The target is a CdiI immunity protein domain-containing protein from Neisseria. Its binding site combines an exposed beta strand with neighbouring helices and loops rich in acidic and aromatic side chains.

Target sequence: MKKDFIVYGQEQRDIVAGGISAVAAVLLEGSEESKRSLLFCLDYYLDPYYGCLHPDSDGIFILLQQCFLTEPSSEVRADIMQLLSDYCDCPLDVLRRYLPDVPKEWREDVLRLLAEP

The starting design was a 72-residue minibinder: GEGVIPKSILSLKREVWRALLDEFREFKRENPNISDEDFSEYMYNRIYEAAGGRMPDELIRKMVRKLARKFK

A model of the two together, with the target as the first chain:
Amino acid sequence: MKKDFIVYGQEQRDIVAGGISAVAAVLLEGSEESKRSLLFCLDYYLDPYYGCLHPDSDGIFILLQQCFLTEPSSEVRADIMQLLSDYCDCPLDVLRRYLPDVPKEWREDVLRLLAEP
Amino acid sequence: GEGVIPKSILSLKREVWRALLDEFREFKRENPNISDEDFSEYMYNRIYEAAGGRMPDELIRKMVRKLARKFK
Repeated sequence: MKKDFIVYGQEQRDIVAGGISAVAAVLLEGSEESKRSLLFCLDYYLDPYYGCLHPDSDGIFILLQQCFLTEPSSEVRADIMQLLSDYCDCPLDVLRRYLPDVPKEWREDVLRLLAEP
Repeated sequence: GEGVIPKSILSLKREVWRALLDEFREFKRENPNISDEDFSEYMYNRIYEAAGGRMPDELIRKMVRKLARKFK
């Protein structure tokens, strides 16, 4: 039975505090549930509104692009795309370079993201 | 941060969201002098309607805040 909620808390905050390598381990190797919880936790640390911008945020945006290209779950892909869309001040060189590897169902969304000023 | 987020209301279908974003861009282009408050209220109401009244108010307001920043 699937849970009806995504929950994040101290566990996810500890992963974020562990730096980009800890974040990458979850986003590349974790369960769908673990990935989604971490991605929603990351929203707090990537949003300038909260004043807690992660010191490696540029690296996290590179990692998110890499994870998007290999992620099997459409739900996790959507969460990744939302973060990139919300905070797209970062270079999107990975998505631009590997655009041919973007699944067809996501190509319009990626092209729209790449075209933003 | 810490949170509990219902899965049933986390996102609109991609097609619907894409259409809303196009609508908001066009609305802003047609109304370049609209106040931030009026534009935000417009976006709030349209997202609320598109989500069928099921999306939490706080989530819609967060989405509107992010969009208002992007459309400046």

Each trial changed the working design, meaning the best binder so far. All structures and binding effects are model predictions, and experiments might show something different.

## Trial 1: Position 7

With lysine 7 changed to leucine, the binder was predicted to engage the target less tightly than the starting design. In the binder's first helix, Lys7 had hydrogen-bonded to the backbone of target Lys3, which a leucine side chain cannot do. The variant could not be placed reliably.

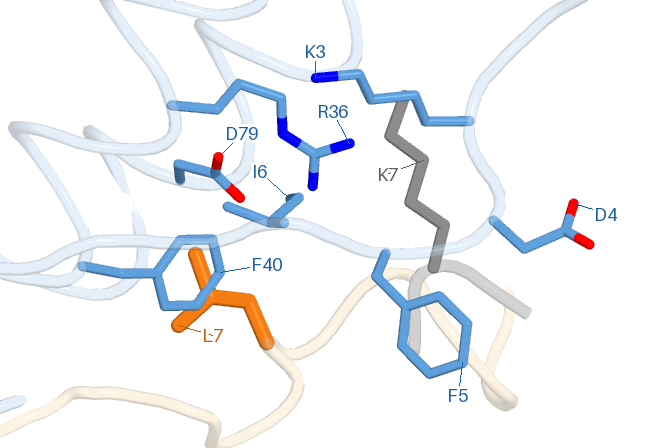
Lysine 7 (gray) to leucine (orange), overlaid on the earlier pose, with target residues including Lys3 and Asp4 in blue. The close-ups each come from a single predicted structure, whose polar contacts are dashed; the discussion ignores those that don't recur across predictions.

## Trial 2: Positions 2, 5 and 10

After changing glutamate 2 to proline, isoleucine 5 to methionine and leucine 10 to phenylalanine, predicted affinity fell sharply. Binder Ile5 and Leu10 had both rested against target Phe40, while binder Glu2 made little contact. No dependable pose emerged to suggest which change mattered.

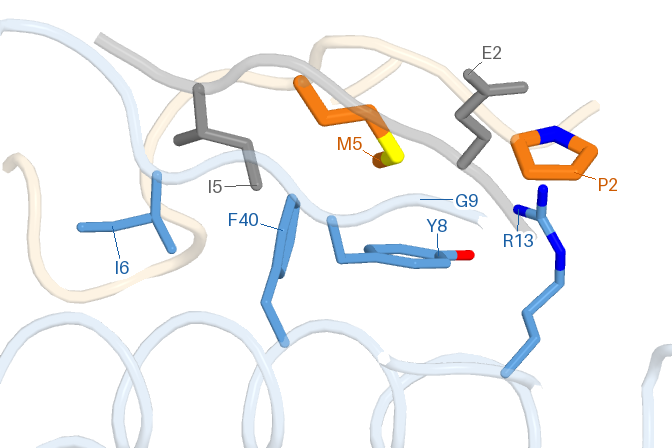
Isoleucine 5 to methionine and glutamate 2 to proline, with target Tyr8 and Phe40.

## Trial 3: Position 6

Changing proline 6 to glycine loosened the binder's modelled hold. Pro6, in the binder's strand, had leaned on target Phe5. Glycine may have cost both packing and rigidity, though the new arrangement was uncertain.

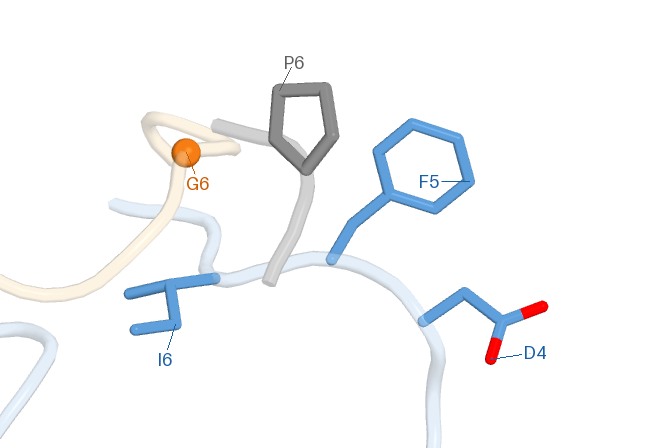
Proline 6 to glycine, overlaid on the earlier pose beside target Phe5.

## Trial 4: Position 10

Bearing leucine 10 to lysine, the binder was predicted to bind far more strongly, and it became the working design. Leu10 had packed against target Phe40, whereas the lysine only grazed target Ile6, Arg36 and Asp79. Further along the helix, binder Arg14 left target Glu105, Trp106 and Asp109 for a salt bridge with Glu75. The gain may reflect that rearrangement, since the lysine's own contacts hardly explain it.

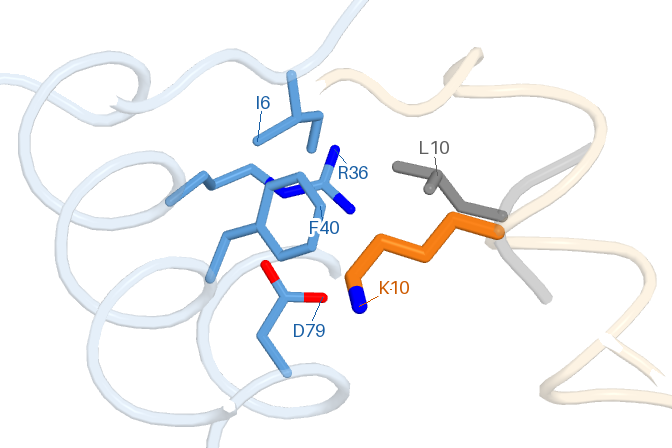
Leucine 10 to lysine, with target Ile6, Arg36, Phe40 and Asp79.

## Trial 5: Position 66

With lysine 66 changed to tyrosine, the modelled binder engaged the target far less tightly. From the binder's third helix, Lys66 had formed salt bridges with target Asp43 and Asp86 and a hydrogen bond with Tyr87. The variant had no clear placement, plausibly because a neutral ring cannot complement those acids.

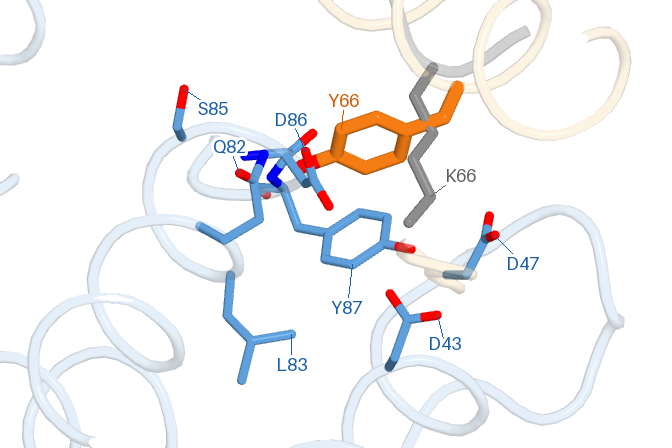
Lysine 66 to tyrosine, overlaid on the earlier pose near target Asp43, Asp86 and Tyr87.

## Trial 6: Positions 17, 22 and 70

Computed affinity after tryptophan 17 to glutamine, aspartate 22 to tryptophan and lysine 70 to asparagine was greatly reduced. Binder Trp17 had covered target Gln82, Ser85 and Asp86, while binder Asp22 and Lys70 paired with target Arg112 and Glu116, respectively. Removing that ring and both charges may have cost too much, and no reliable complex emerged.

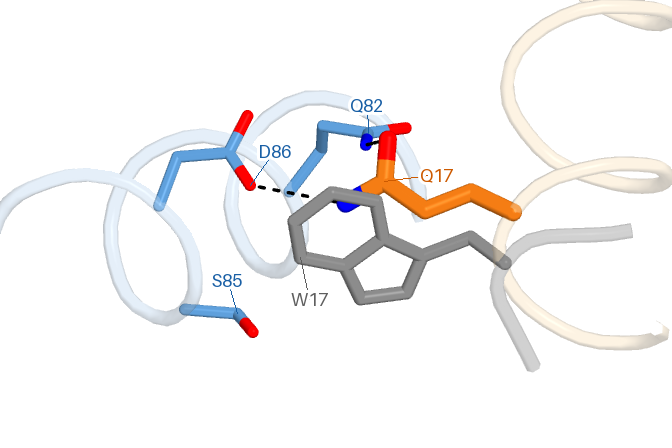
Tryptophan 17 to glutamine, with target Gln82, Ser85 and Asp86.

## Trial 7: Positions 65, 66 and 70

The changes were arginine 65 to valine, lysine 66 to alanine and lysine 70 to histidine. The predicted hold was much looser, and the pose unresolved. The original residues had formed salt bridges with target Asp47, Asp43, Asp86 and Glu116, suggesting that the third helix depended on its positive charge.

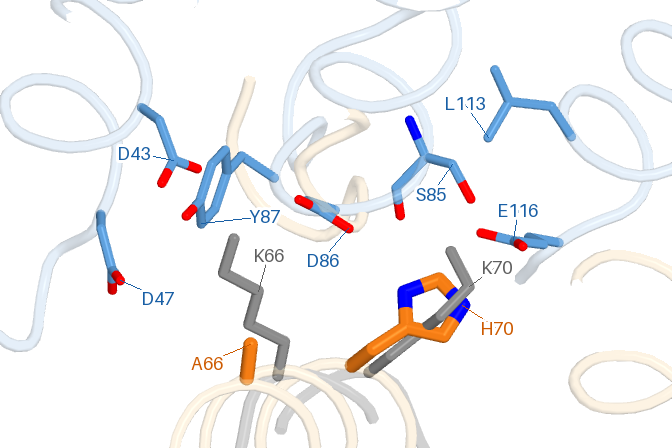
Lysine 66 to alanine and lysine 70 to histidine, overlaid on the earlier pose near target Asp43, Asp86 and Glu116.

## Trial 8: Positions 10, 14 and 65

Bearing lysine 10 to histidine, arginine 14 to methionine and arginine 65 to lysine, the binder was expected to bind far less strongly. Its His10 hydrogen-bonded to target Asp79, and its Met14 lay against target Ala78, Gln82 and Trp106. However, the salt bridge to target Glu75 vanished, and binder Lys65 kept neither of arginine's contacts with target Asp47 and Tyr49. Arginine's reach and flat tip may matter at 65, though that change was not isolated.

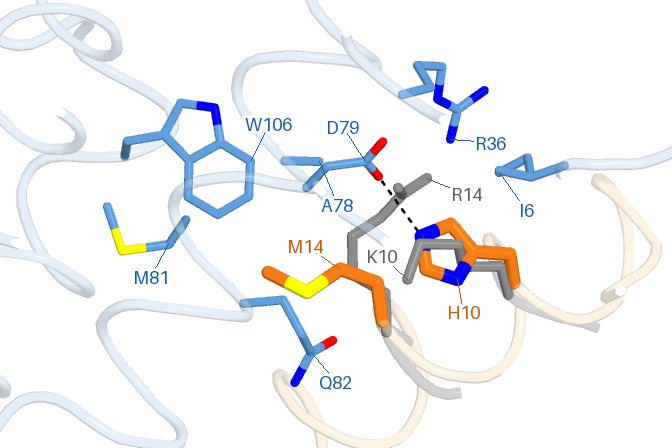
Arginine 14 to methionine and lysine 10 to histidine, with target Asp79, Gln82 and Trp106.

## Trial 9: Position 3

With glycine 3 changed to isoleucine, the binder was predicted to engage much less tightly. This strand position kept its backbone hydrogen bond with target Tyr8 and added packing there, while binder Arg18 lost touch with target Trp106. These contacts do not readily explain so large a drop.

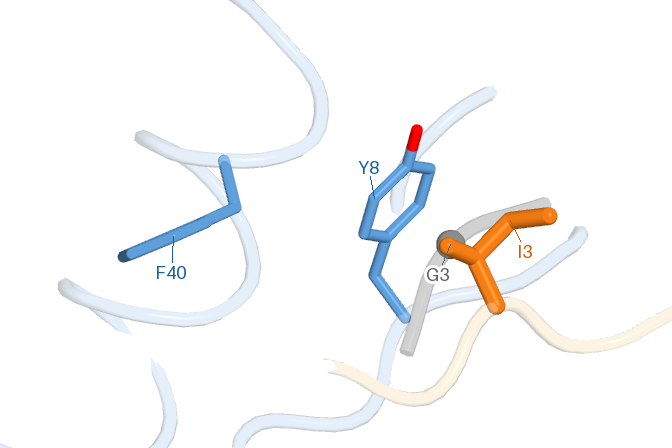
Glycine 3 to isoleucine, with target Tyr8 and Phe40.

## Trial 10: Positions 4, 5 and 7

After valine 4 to methionine, isoleucine 5 to tyrosine and lysine 7 to methionine, modelled affinity dropped steeply. Both strand positions kept their partners, but binder Met7 lacked the hydrogen bond to target Lys3, and binder Arg18 again left target Trp106. Either the bulkier strand or the lost charge could have contributed.

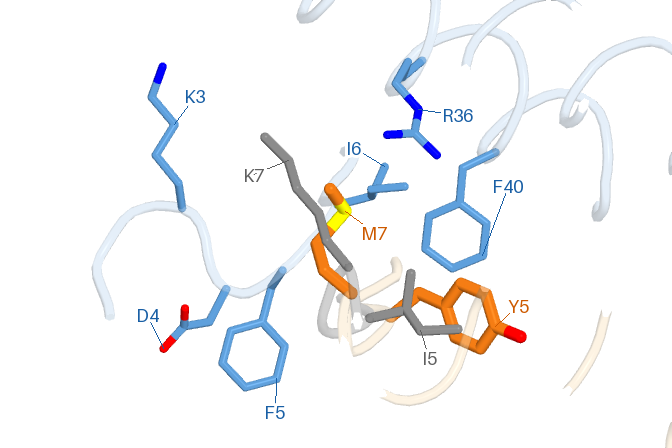
Lysine 7 to methionine and isoleucine 5 to tyrosine, with target Lys3, Ile6 and Phe40.

## Trial 11: Position 7

Changing lysine 7 to arginine left the predicted hold about the same, so lysine stayed. Arginine gave up the hydrogen bond to target Lys3 and gained a salt bridge with target Glu75, while sitting near the target's positive Lys2 and Arg36. Those effects may have balanced out.

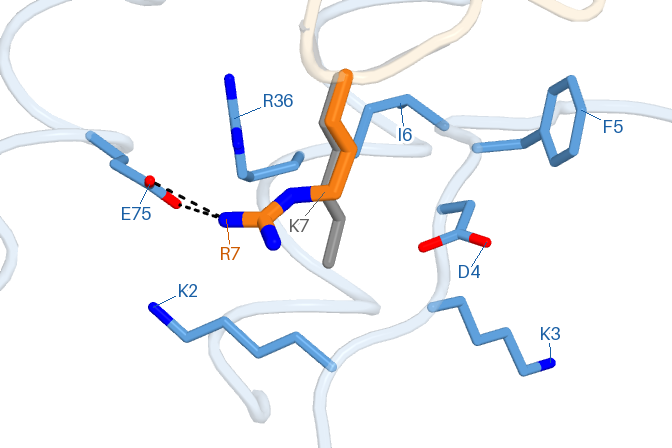
Lysine 7 to arginine, with target Lys2, Lys3, Arg36 and Glu75.

## Trial 12: Position 6

Bearing proline 6 to phenylalanine, the binder was computed to bind far more weakly. The new ring merely brushed target Phe5, Ile6 and Val7, and the binder shifted. Its Gly1, Gly3 and Val4 lost contacts with target Arg13, Tyr8 and Phe5, respectively, suggesting that the bulky ring unsettled the strand pairing.

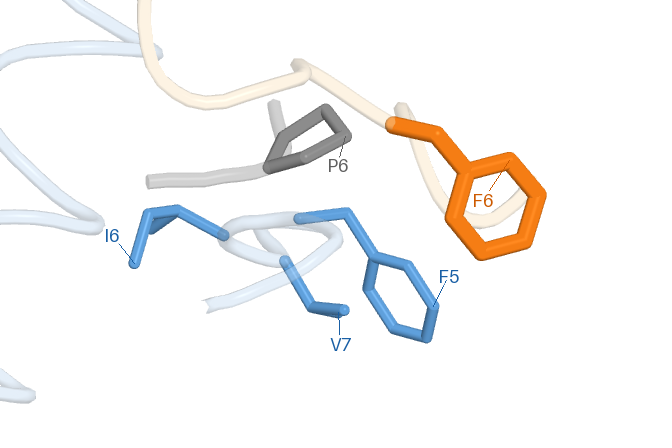
Proline 6 to phenylalanine near target Phe5, with the old binder overlaid on the new pose.

## Trial 13: Positions 6, 65 and 70

With proline 6 to tryptophan, arginine 65 to tyrosine and lysine 70 to asparagine, predicted engagement was far weaker. No trustworthy pose was found. A large ring at 6 and loss of the charges facing target Asp47 and Glu116 were both plausible causes.

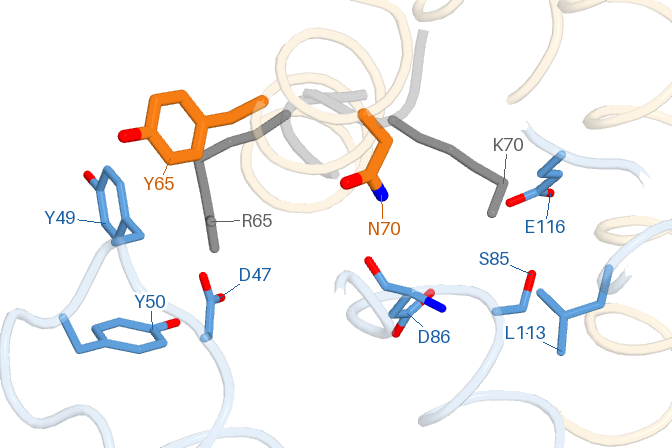
Arginine 65 to tyrosine and lysine 70 to asparagine, overlaid on the earlier pose near target Asp47 and Glu116.

## Trial 14: Positions 5, 14 and 22

Expected affinity after isoleucine 5 to valine, arginine 14 to lysine and aspartate 22 to histidine was much reduced. The original residues had met target Phe40, Glu75 and Arg112, respectively. Thinner packing or weaker charge pairing might be responsible, but the variant's placement was too uncertain to tell.

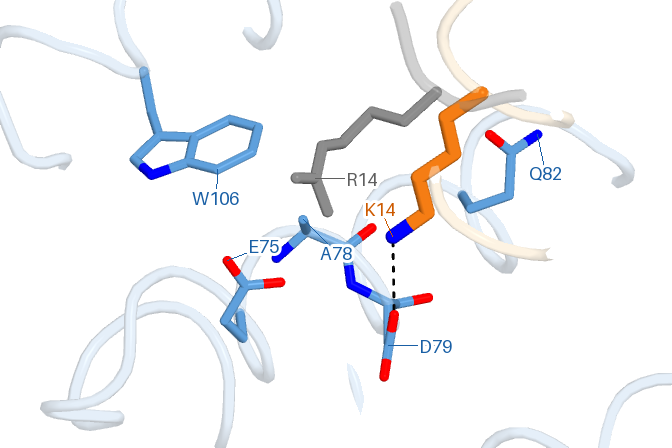
Arginine 14 to lysine, with target Glu75 and Ala78.

## Trial 15: Positions 2, 6 and 7

The changes were glutamate 2 to histidine, proline 6 to lysine and lysine 7 to arginine. The modelled hold was about the same, and none was kept. Binder His2 touched target Gly9, binder Lys6 preserved packing against target Phe5, and binder Arg7 retained the backbone bond to target Asp4. Proline thus seemed replaceable, at least in this combination.

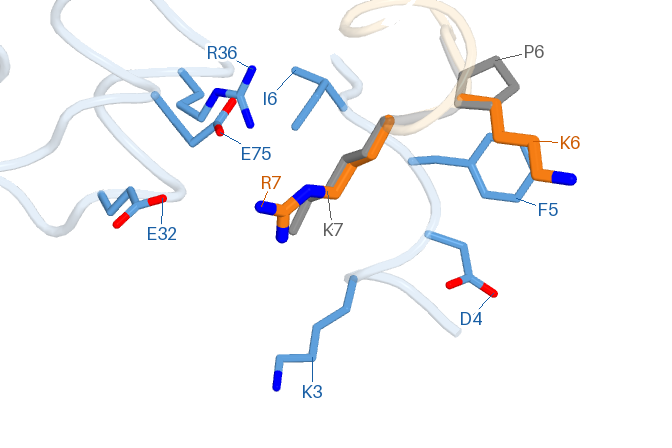
Lysine 7 to arginine and proline 6 to lysine, with target Asp4 and Phe5.

## Trial 16: Positions 5, 10 and 14

Bearing isoleucine 5 to methionine, lysine 10 to methionine and arginine 14 to asparagine, the binder was predicted to bind more strongly, and it became the working design. Its Met5 preserved the strand contacts, while its Met10 settled against target Ile6 and Phe40. Binder Asn14 hydrogen-bonded to target Asp79, and binder Ser11 to target Glu75. Flexible nonpolar packing beside short polar contacts probably suited this surface, though the changes share the credit.

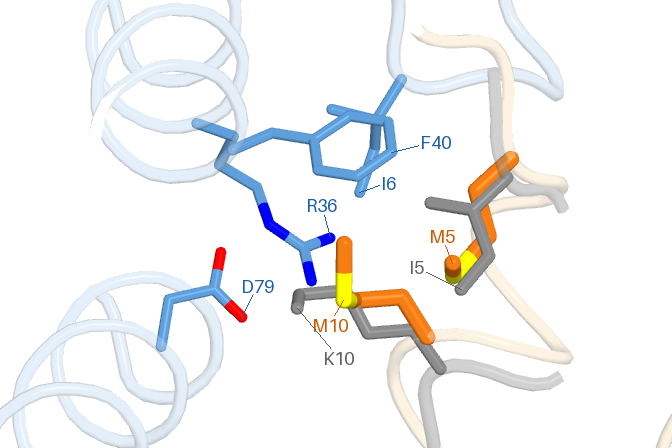
Isoleucine 5 to methionine and lysine 10 to methionine, with target Ile6 and Phe40.

## Trial 17: Position 5

With methionine 5 changed back to isoleucine, the binder was predicted to engage about as tightly as the working design, so methionine stayed. Both residues paired with the backbone of target Ile6 and touched Phe40. The preceding gain therefore probably came from position 10, 14 or both.

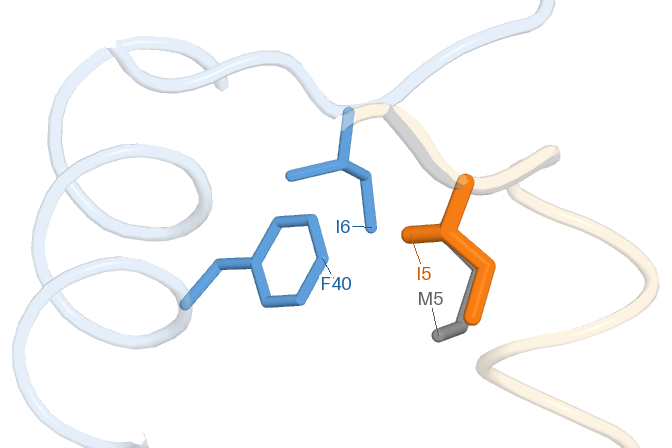
Methionine 5 to isoleucine, with target Ile6 and Phe40.

## What this target wants

The best design came from trial 16 and was predicted to bind far better than the start, differing at Met5, Met10 and Asn14.

Final sequence: GEGVMPKSIMSLKNEVWRALLDEFREFKRENPNISDEDFSEYMYNRIYEAAGGRMPDELIRKMVRKLARKFK

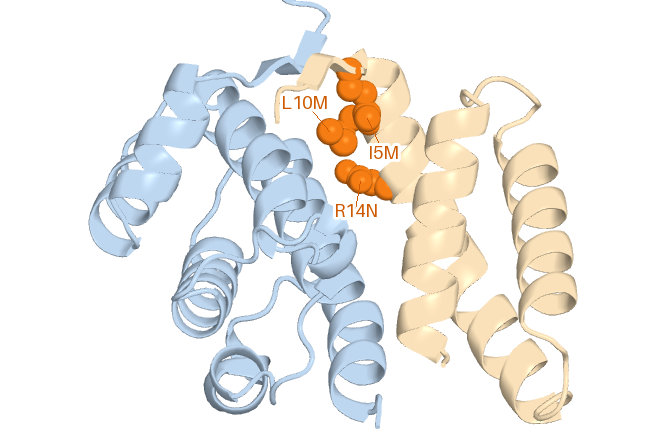
The final complex, with the target pale blue, the binder pale orange and side chains that differ from the start as orange spheres.

The predictions favor backbone pairing between binder positions 3, 5 and 7 and target Tyr8, Ile6 and Asp4. They prefer glycine at 3, isoleucine or methionine at 5, proline or possibly lysine at 6, and lysine or arginine at 7.

In the binder's first helix, they favor Met10 against target Ile6 and Phe40 together with Asn14 beside target Asp79. Binder Trp17 supplies broad packing and Asp22 pairs with target Arg112, though neither was tested alone. In the third helix, they favor positive side chains facing the target's acids, most clearly Lys66 and probably Arg65 and Lys70.

The predictions argue against neutralizing those charges, and against isoleucine at 3, glycine or large aromatic rings at 6, and nonpolar side chains at 7.